The starting design is a 63-residue minibinder that lies along an exposed strand of its target, a glycoside hydrolase family 95-like protein from an unclassified Paenibacillus.

Target, possibly a single domain: MLLQSHERDIHLLPALPGEWNEGSVKGLRARGGYTVNVSWANGLLEEATVTADFDGRSSVRYRGQTLDIDFTAGTSVTIGTAEEGLLRIRRGDAGTA

Starting binder: GVPLPINAPFIRRAEIRLNGVPPLHLRRIAKYTLFVEADGEEVSPRMLRFVRRIIREIAGAAQ

Backbone model:
């Protein structure tokens, strides 16, 4: 692929003001037909769910980390963080939403 | 609710929940307008500035 697809990543919580210590946003649309829900606590990502309208590949980015994901139409991928703050796909939520 | 002029193509229907703020509900009613509602409260100018800031943070993701 020779396109600049990296600039169309799904960017989570690029920088939170201190007053937004805890919260969530649901229903964000990203290019390529994705719906993104995201929640955070203590200024850090807790969980993101990405639901795809179409088969496709996209990247999810958070604080300099990137996960490249192949999505299947009509399915959701849930992403959280591990102890070290690393992004991690949570398999238990796939296909249940 | 209150109409909010804003360029936010990534929102058709959205919910924002922040500590100390009633849940905010957004829906696109025109190409450059979101309708903003707060659960059980009138939407204040401060809440609208808050929504604009949230949307700018999302749209202005790091290059």
């Amino acid at each position: 692929m020779l396109l600049q697809s990296h600039e169309r990543d799904i960017h989570l919580l690029p920088a939170l003001p201190g007053e937004w210590n805890e919260g969530s946003v649901k229903g964000l649309r990203a290019r390529g037909g994705y719906t993104v829900n995201v929640s955070w606590a203590n200024g850090l990502l807790e969980e993101a769910t990405v639901t795809a309208d179409f088969d496709g590949r996209s990247s999810v980015r958070y604080r300099g980390q990137t996960l490249d994901i192949d999505f299947t139409a009509g399915t959701s991928v849930t992403i959280g963080t591990a102890e070290e703050g690393l992004l991690r796909i949570r398999r238990g939520d796939a296909g249940t939403a | 609710g209150v109409p909010l002029p804003i360029n936010a193509p990534f929102i058709r229907r959205a919910e924002i929940r922040l500590n100390g703020v009633p849940p905010l509900h957004l829906r696109r009613i025109a190409k450059y307008t979101l309708f903003v509602e707060a659960d059980g409260e009138e939407v204040s100018p401060r809440m609208l500035r808050f929504v604009r800031r949230i949307i700018r943070e999302i749209a202005g993701a790091a290059q």

All structures and binding changes here are computed from predicted interfaces, not measured.

Binder E15, R17 and N19 form backbone hydrogen bonds with target K26, S24 and E22. Between them, binder I16 rests on target V25, and binder L18 on target W20 and W40. A binder helix covers target W20 and L28, while a loop reaches target R29. Each variant below carries mutations in the baseline, the best binder so far.

Q: Would L18H disrupt binding to the target?

A: Yes, predicted binding weakens, and the baseline stays. The strand leucine nestles against target W20 and W40, whereas histidine only grazes target W20, E22 and G23. A polar ring probably suits the two tryptophans less well than a hydrocarbon does.

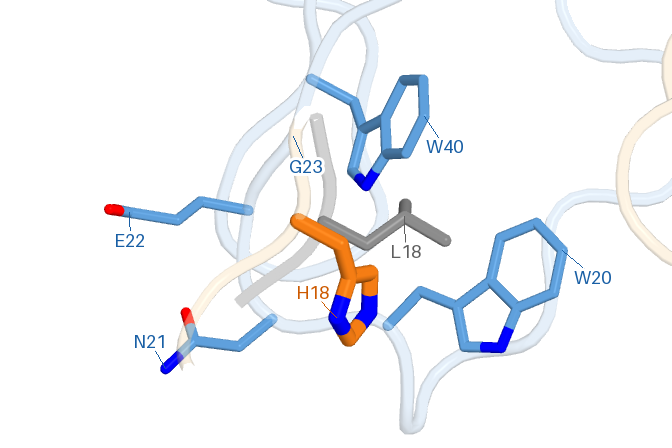
L18H near target W20, E22, G23 and W40, with the old side chain gray, the new one orange and target residues blue. The close-ups each come from a single predicted structure, whose polar contacts are dashed; the text goes by what most predictions agree on, which may be fewer bonds.

Q: How would I16Q with R17F change the binder's engagement with the target?

A: Modelled engagement weakens greatly, and both are dropped. In the baseline, these strand residues cover target V25 and pair with the backbone of target S24. The variant cannot be placed reliably. Burying a polar glutamine against valine may be costly, but its effect cannot be separated from that of R17F.

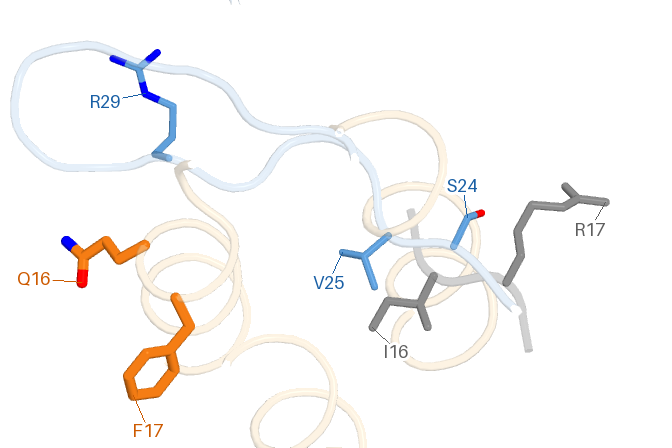
I16Q and R17F laid onto the earlier pose, with target S24, V25 and R29.

Q: Would F10E with N19V bind any differently from the baseline?

A: Yes, it is predicted to bind more strongly and becomes the baseline. Loop position 10 still lies against target R29, now with a complementary charge, though their backbone hydrogen bond goes. Binder V19 keeps the backbone bond to target E22 and adds packing there. The pose shifts, and binder R46 takes over from R53 in contacting target W20 and forming a salt bridge with target E19. Either mutation could be responsible.

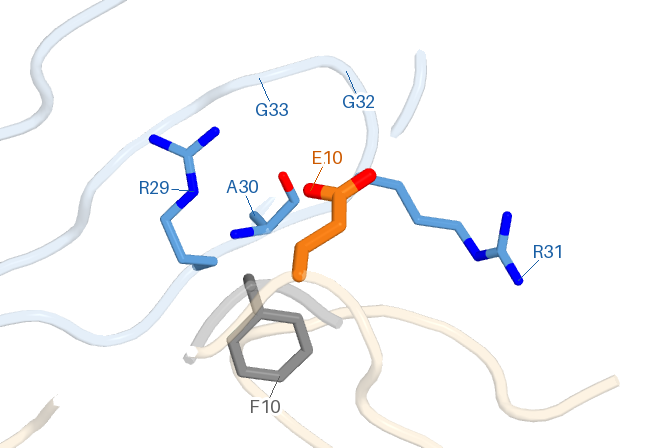
F10E near target R29 through G33, with the old binder laid onto the new pose.

Q: How should the variant with F50L and E57F rank against the baseline?

A: Below it in predicted binding, so neither is kept. On the binder helix, F50 spans target L16, P17, W20 and W40, but leucine reaches only W20. Position 57 trades target P14 for A15, P17 and W20. The pose moves, breaking the bonds from binder V19 and R46 to target E22 and E19. The new ring apparently does not make up for these losses.

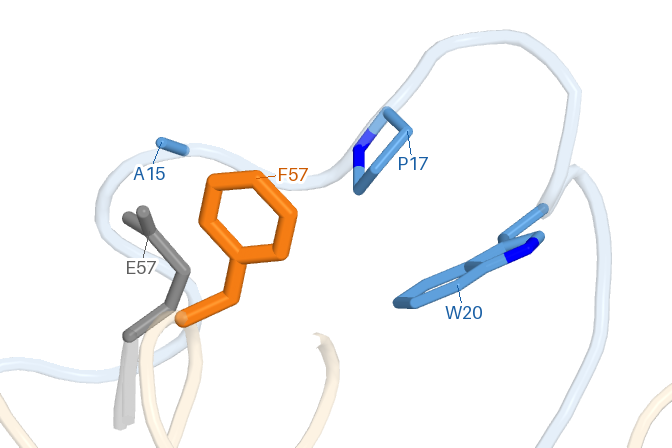
E57F near target A15, P17 and W20, with the old binder laid onto the new pose.

Q: Would E10Y with R46K disrupt binding?

A: Yes, computed binding falls sharply, and the baseline stands. Tyrosine still leans on target R29, but lysine keeps neither the arginine's salt bridge to target E19 nor its packing against target W20, and the pose shifts. Arginine's flat, charged tip may serve both partners in a way lysine cannot, although this pair does not isolate it.

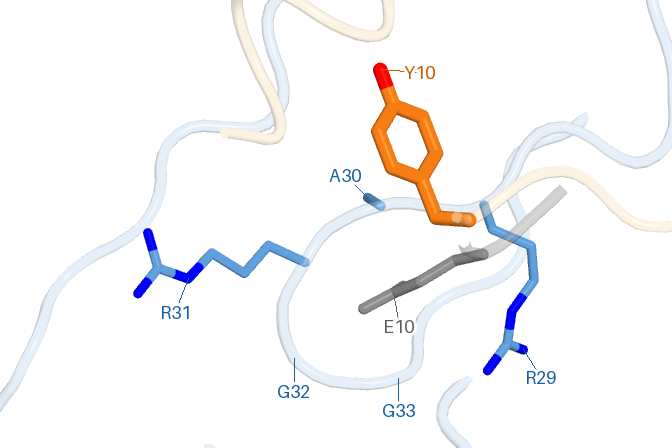
E10Y with target R29 through G33.

Q: How would E57K change engagement?

A: It weakens predicted engagement and is set aside. Glutamate touches target P14, while lysine meets target A15 instead. Binder R46 and M47 also lose target W20, and binder I54 loses target P14, suggesting that the long, positive side chain unsettles the helix's fit.

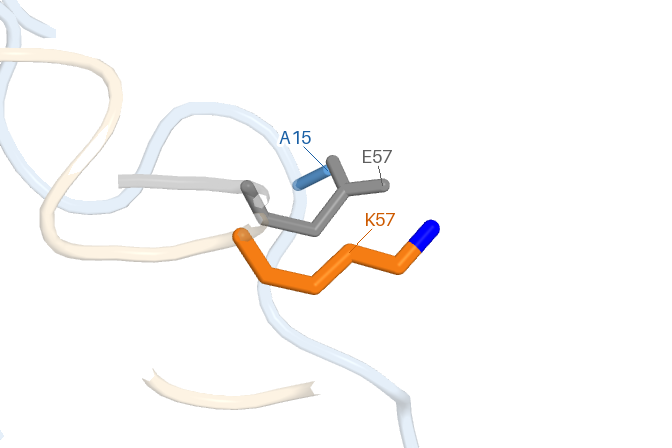
E57K near target A15, with the old binder laid onto the new pose.

Q: Would E57D make any difference to binding?

A: Yes, stronger binding is predicted, and D57 joins the baseline. The residue leaves target P14 to lie against target H11 and form a backbone hydrogen bond with it. Elsewhere, binder E10 gains a salt bridge to target R29. Since the charge is unchanged, the shorter side chain probably lets this end of the helix settle against the target loop.

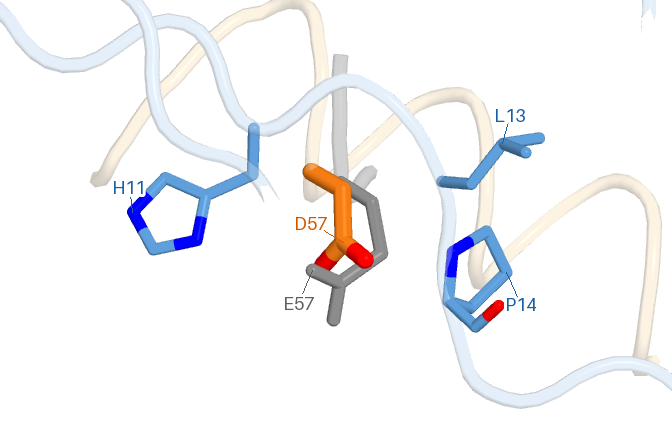
E57D with target H11, L13 and P14.

Q: Where should I11T with I54L rank against the baseline?

A: Above it in modelled binding, and both carry forward. Threonine preserves the loop's contacts with target L28 and R29 and adds a hydrogen bond to the R29 backbone, which an isoleucine side chain cannot make. Binder L54 retains target V25 but, in this model, not P14 or W40. The new bond is a plausible cause, though neither mutation is tested alone.

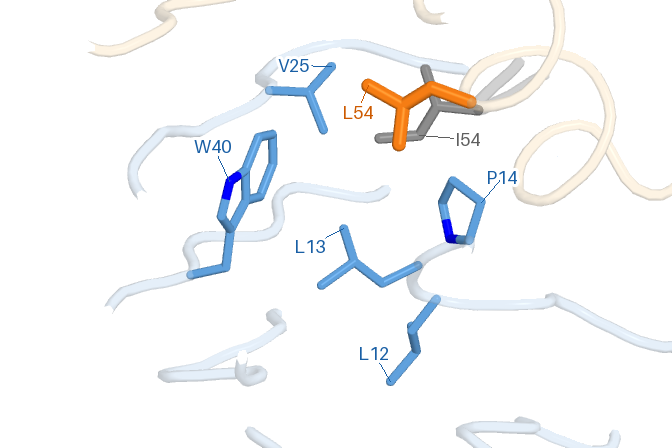
I54L with target L12, L13, P14, V25 and W40.

Q: Would P3E disrupt binding?

A: No, predicted binding looks undisturbed, and the baseline keeps proline. Neither residue makes lasting contact with the target from the binder's first strand. Binder E10 switches its salt bridge from target R29 to R31, apparently an even trade.

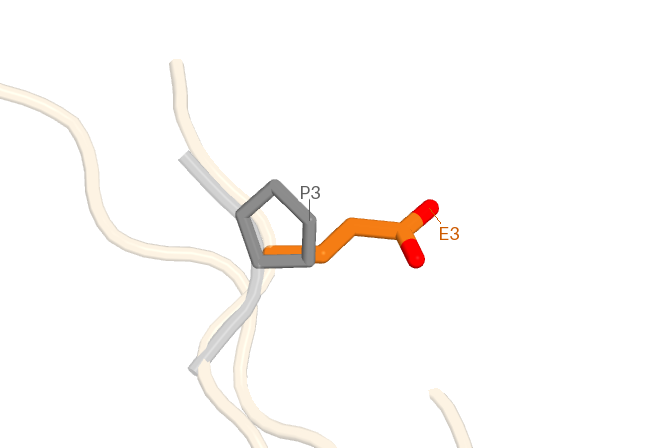
P3E, with no target residue near enough to draw.

Q: How would E15K change engagement?

A: Computed engagement becomes far weaker, so glutamate stays. Binder E15 pairs through its backbone with target K26, while the variant has no dependable pose. Lysine could make the same backbone bond, so the likely problem is a positive charge placed beside the target's lysine.

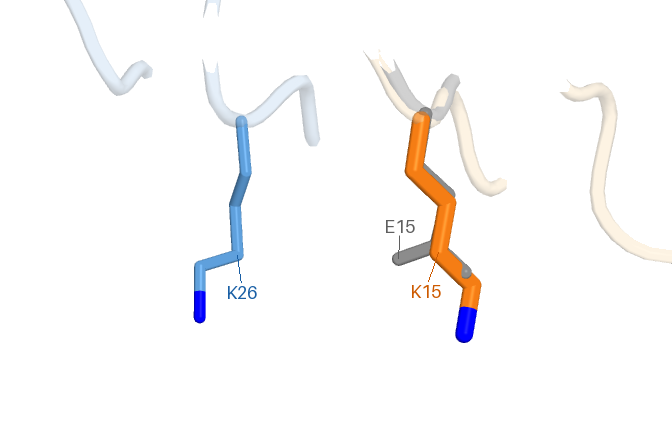
E15K with target K26.

Q: Would the R13M variant bind differently from the baseline?

A: No, the prediction is essentially the same, and it is not adopted. Arginine only brushes target G27, and methionine only brushes target K26 and G27. This strand position seems to contribute little.

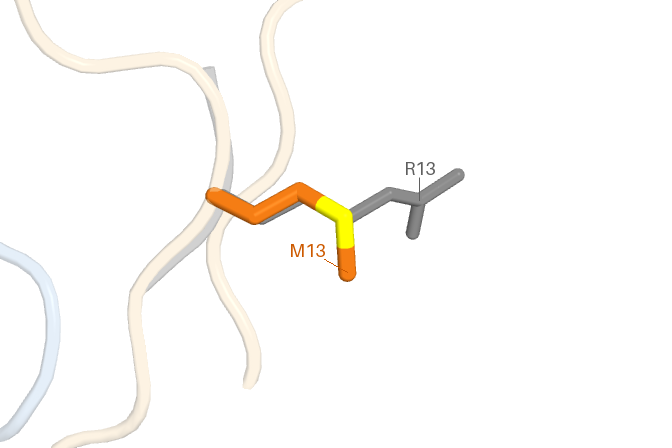
R13M, with no target residue within drawing range.

Q: How should T11A with R46P rank against the baseline?

A: Below it in expected binding, and both are discarded. Alanine gives up the threonine's packing against target L28 and R29, along with its hydrogen bond. Proline loses the salt bridge to target E19 and scarcely reaches target W20. Contacts vanish at two separate sites, and either loss could matter.

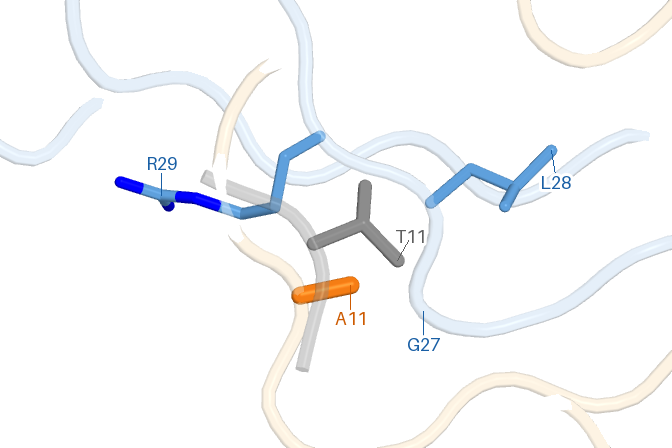
T11A with target G27, L28 and R29.

Q: Would V21R with I55V disrupt binding?

A: No, the pair enhances predicted binding and becomes the baseline. Loop position 21 skims target W20 before and after, and helix position 55 stays against target L28. Binder F50 loses target P14, and binder A59 loses a backbone bond to target R31. These contacts do not explain the gain.

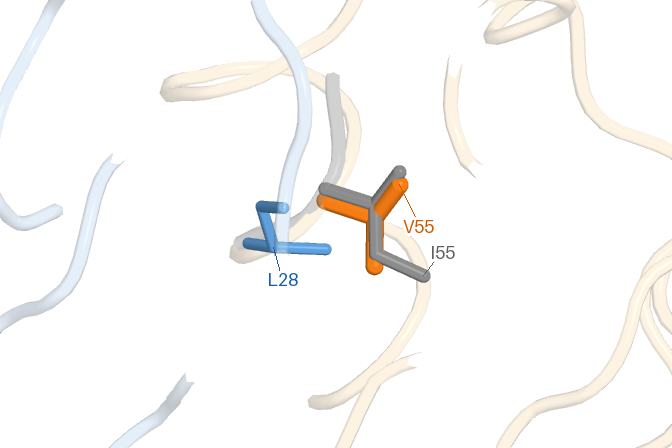
I55V with target L28.

Q: How would E10Y with D57A change engagement?

A: Modelled engagement is about unchanged, so the baseline remains. Tyrosine lies against target R29 and R31, where glutamate now makes only glancing contact. Alanine keeps both the packing and the backbone bond with target H11. This fits the idea that shortness matters more than negative charge at binder position 57. It also points, without proof, to R46K as the liability in the earlier E10Y pair.

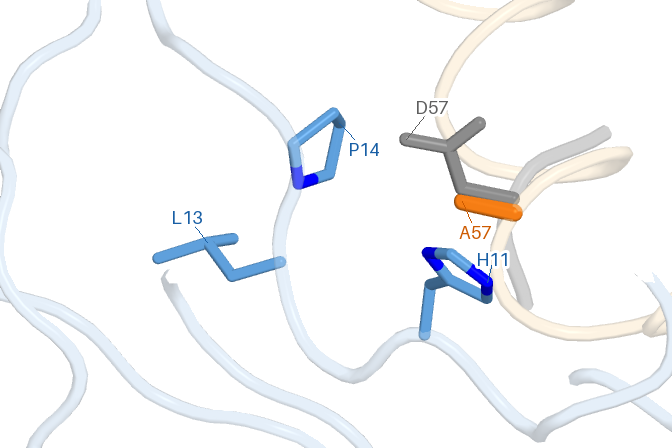
D57A with target H11, L13 and P14.

Q: Would T11Y with V19H bind any differently from the baseline?

A: Yes, much more weakly in the prediction, and neither is retained. Tyrosine maintains the contacts with target L28 and R29, and histidine those with target E22. However, binder L54 and V55 lose target V25 and L28, respectively. Bulkier loop residues may disturb the helix's seating, but the local contacts do not account for so large a drop.

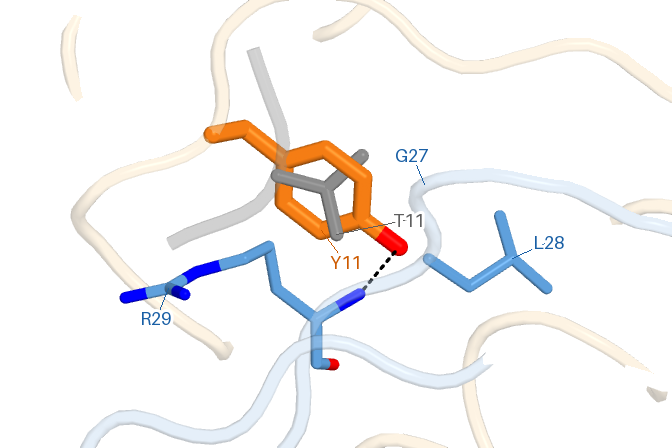
T11Y with target G27, L28 and R29.

Q: Where should M47K with I58E rank against the baseline?

A: Far below it in computed binding, leaving the baseline in place. Binder M47 covers target W20, and binder I58 sits among target L12, L28 and V36. No reliable pose emerges for the variant. Both mutations put charge on the helix's nonpolar face, where shedding water is probably expensive.

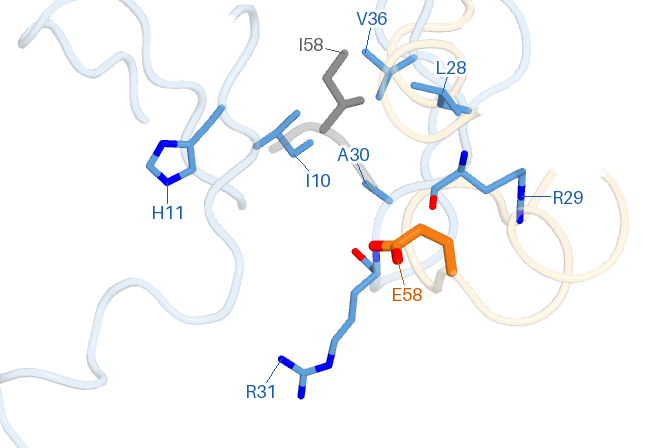
I58E laid onto the earlier pose, with target residues including I10, H11, L28 and V36.

The best design overall carries F10E, I11T, N19V, V21R, I54L, I55V and E57D. It is predicted to bind far better than the start, with a confidently modelled interface.

Final binder: GVPLPINAPETRRAEIRLVGRPPLHLRRIAKYTLFVEADGEEVSPRMLRFVRRLVRDIAGAAQ

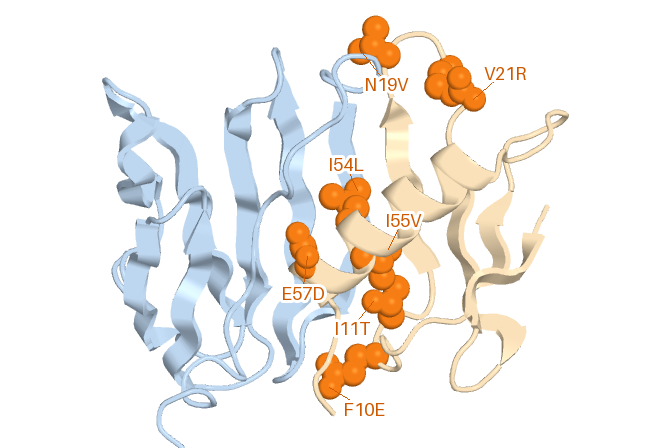
The final complex, with the target pale blue, the binder pale orange and side chains that differ from the start as orange spheres.

The predictions favor a binder whose positions 15, 17 and 19 pair with the backbone of target K26, S24 and E22. Along that stretch, they prefer glutamate to lysine at 15, with hydrophobic I16 and L18 facing target V25 and the tryptophans W20 and W40.

On the binder helix, they favor R46, M47 and aromatic F50 around target W20, aliphatic residues at 54, 55 and 58 over the patch containing target V25 and L28, and a short side chain at 57 beside target H11. In the binder loops, T11 offers a hydrogen bond to target R29, and V19 adds packing on target E22. Several of these preferences rest on paired mutations and remain tentative.

Binder positions 3, 10 and 13 appear more forgiving. The changes to avoid are polar or charged groups on the hydrophobic face, lysine at 15 or 57, and probably replacing R46 or putting rings at both 11 and 19.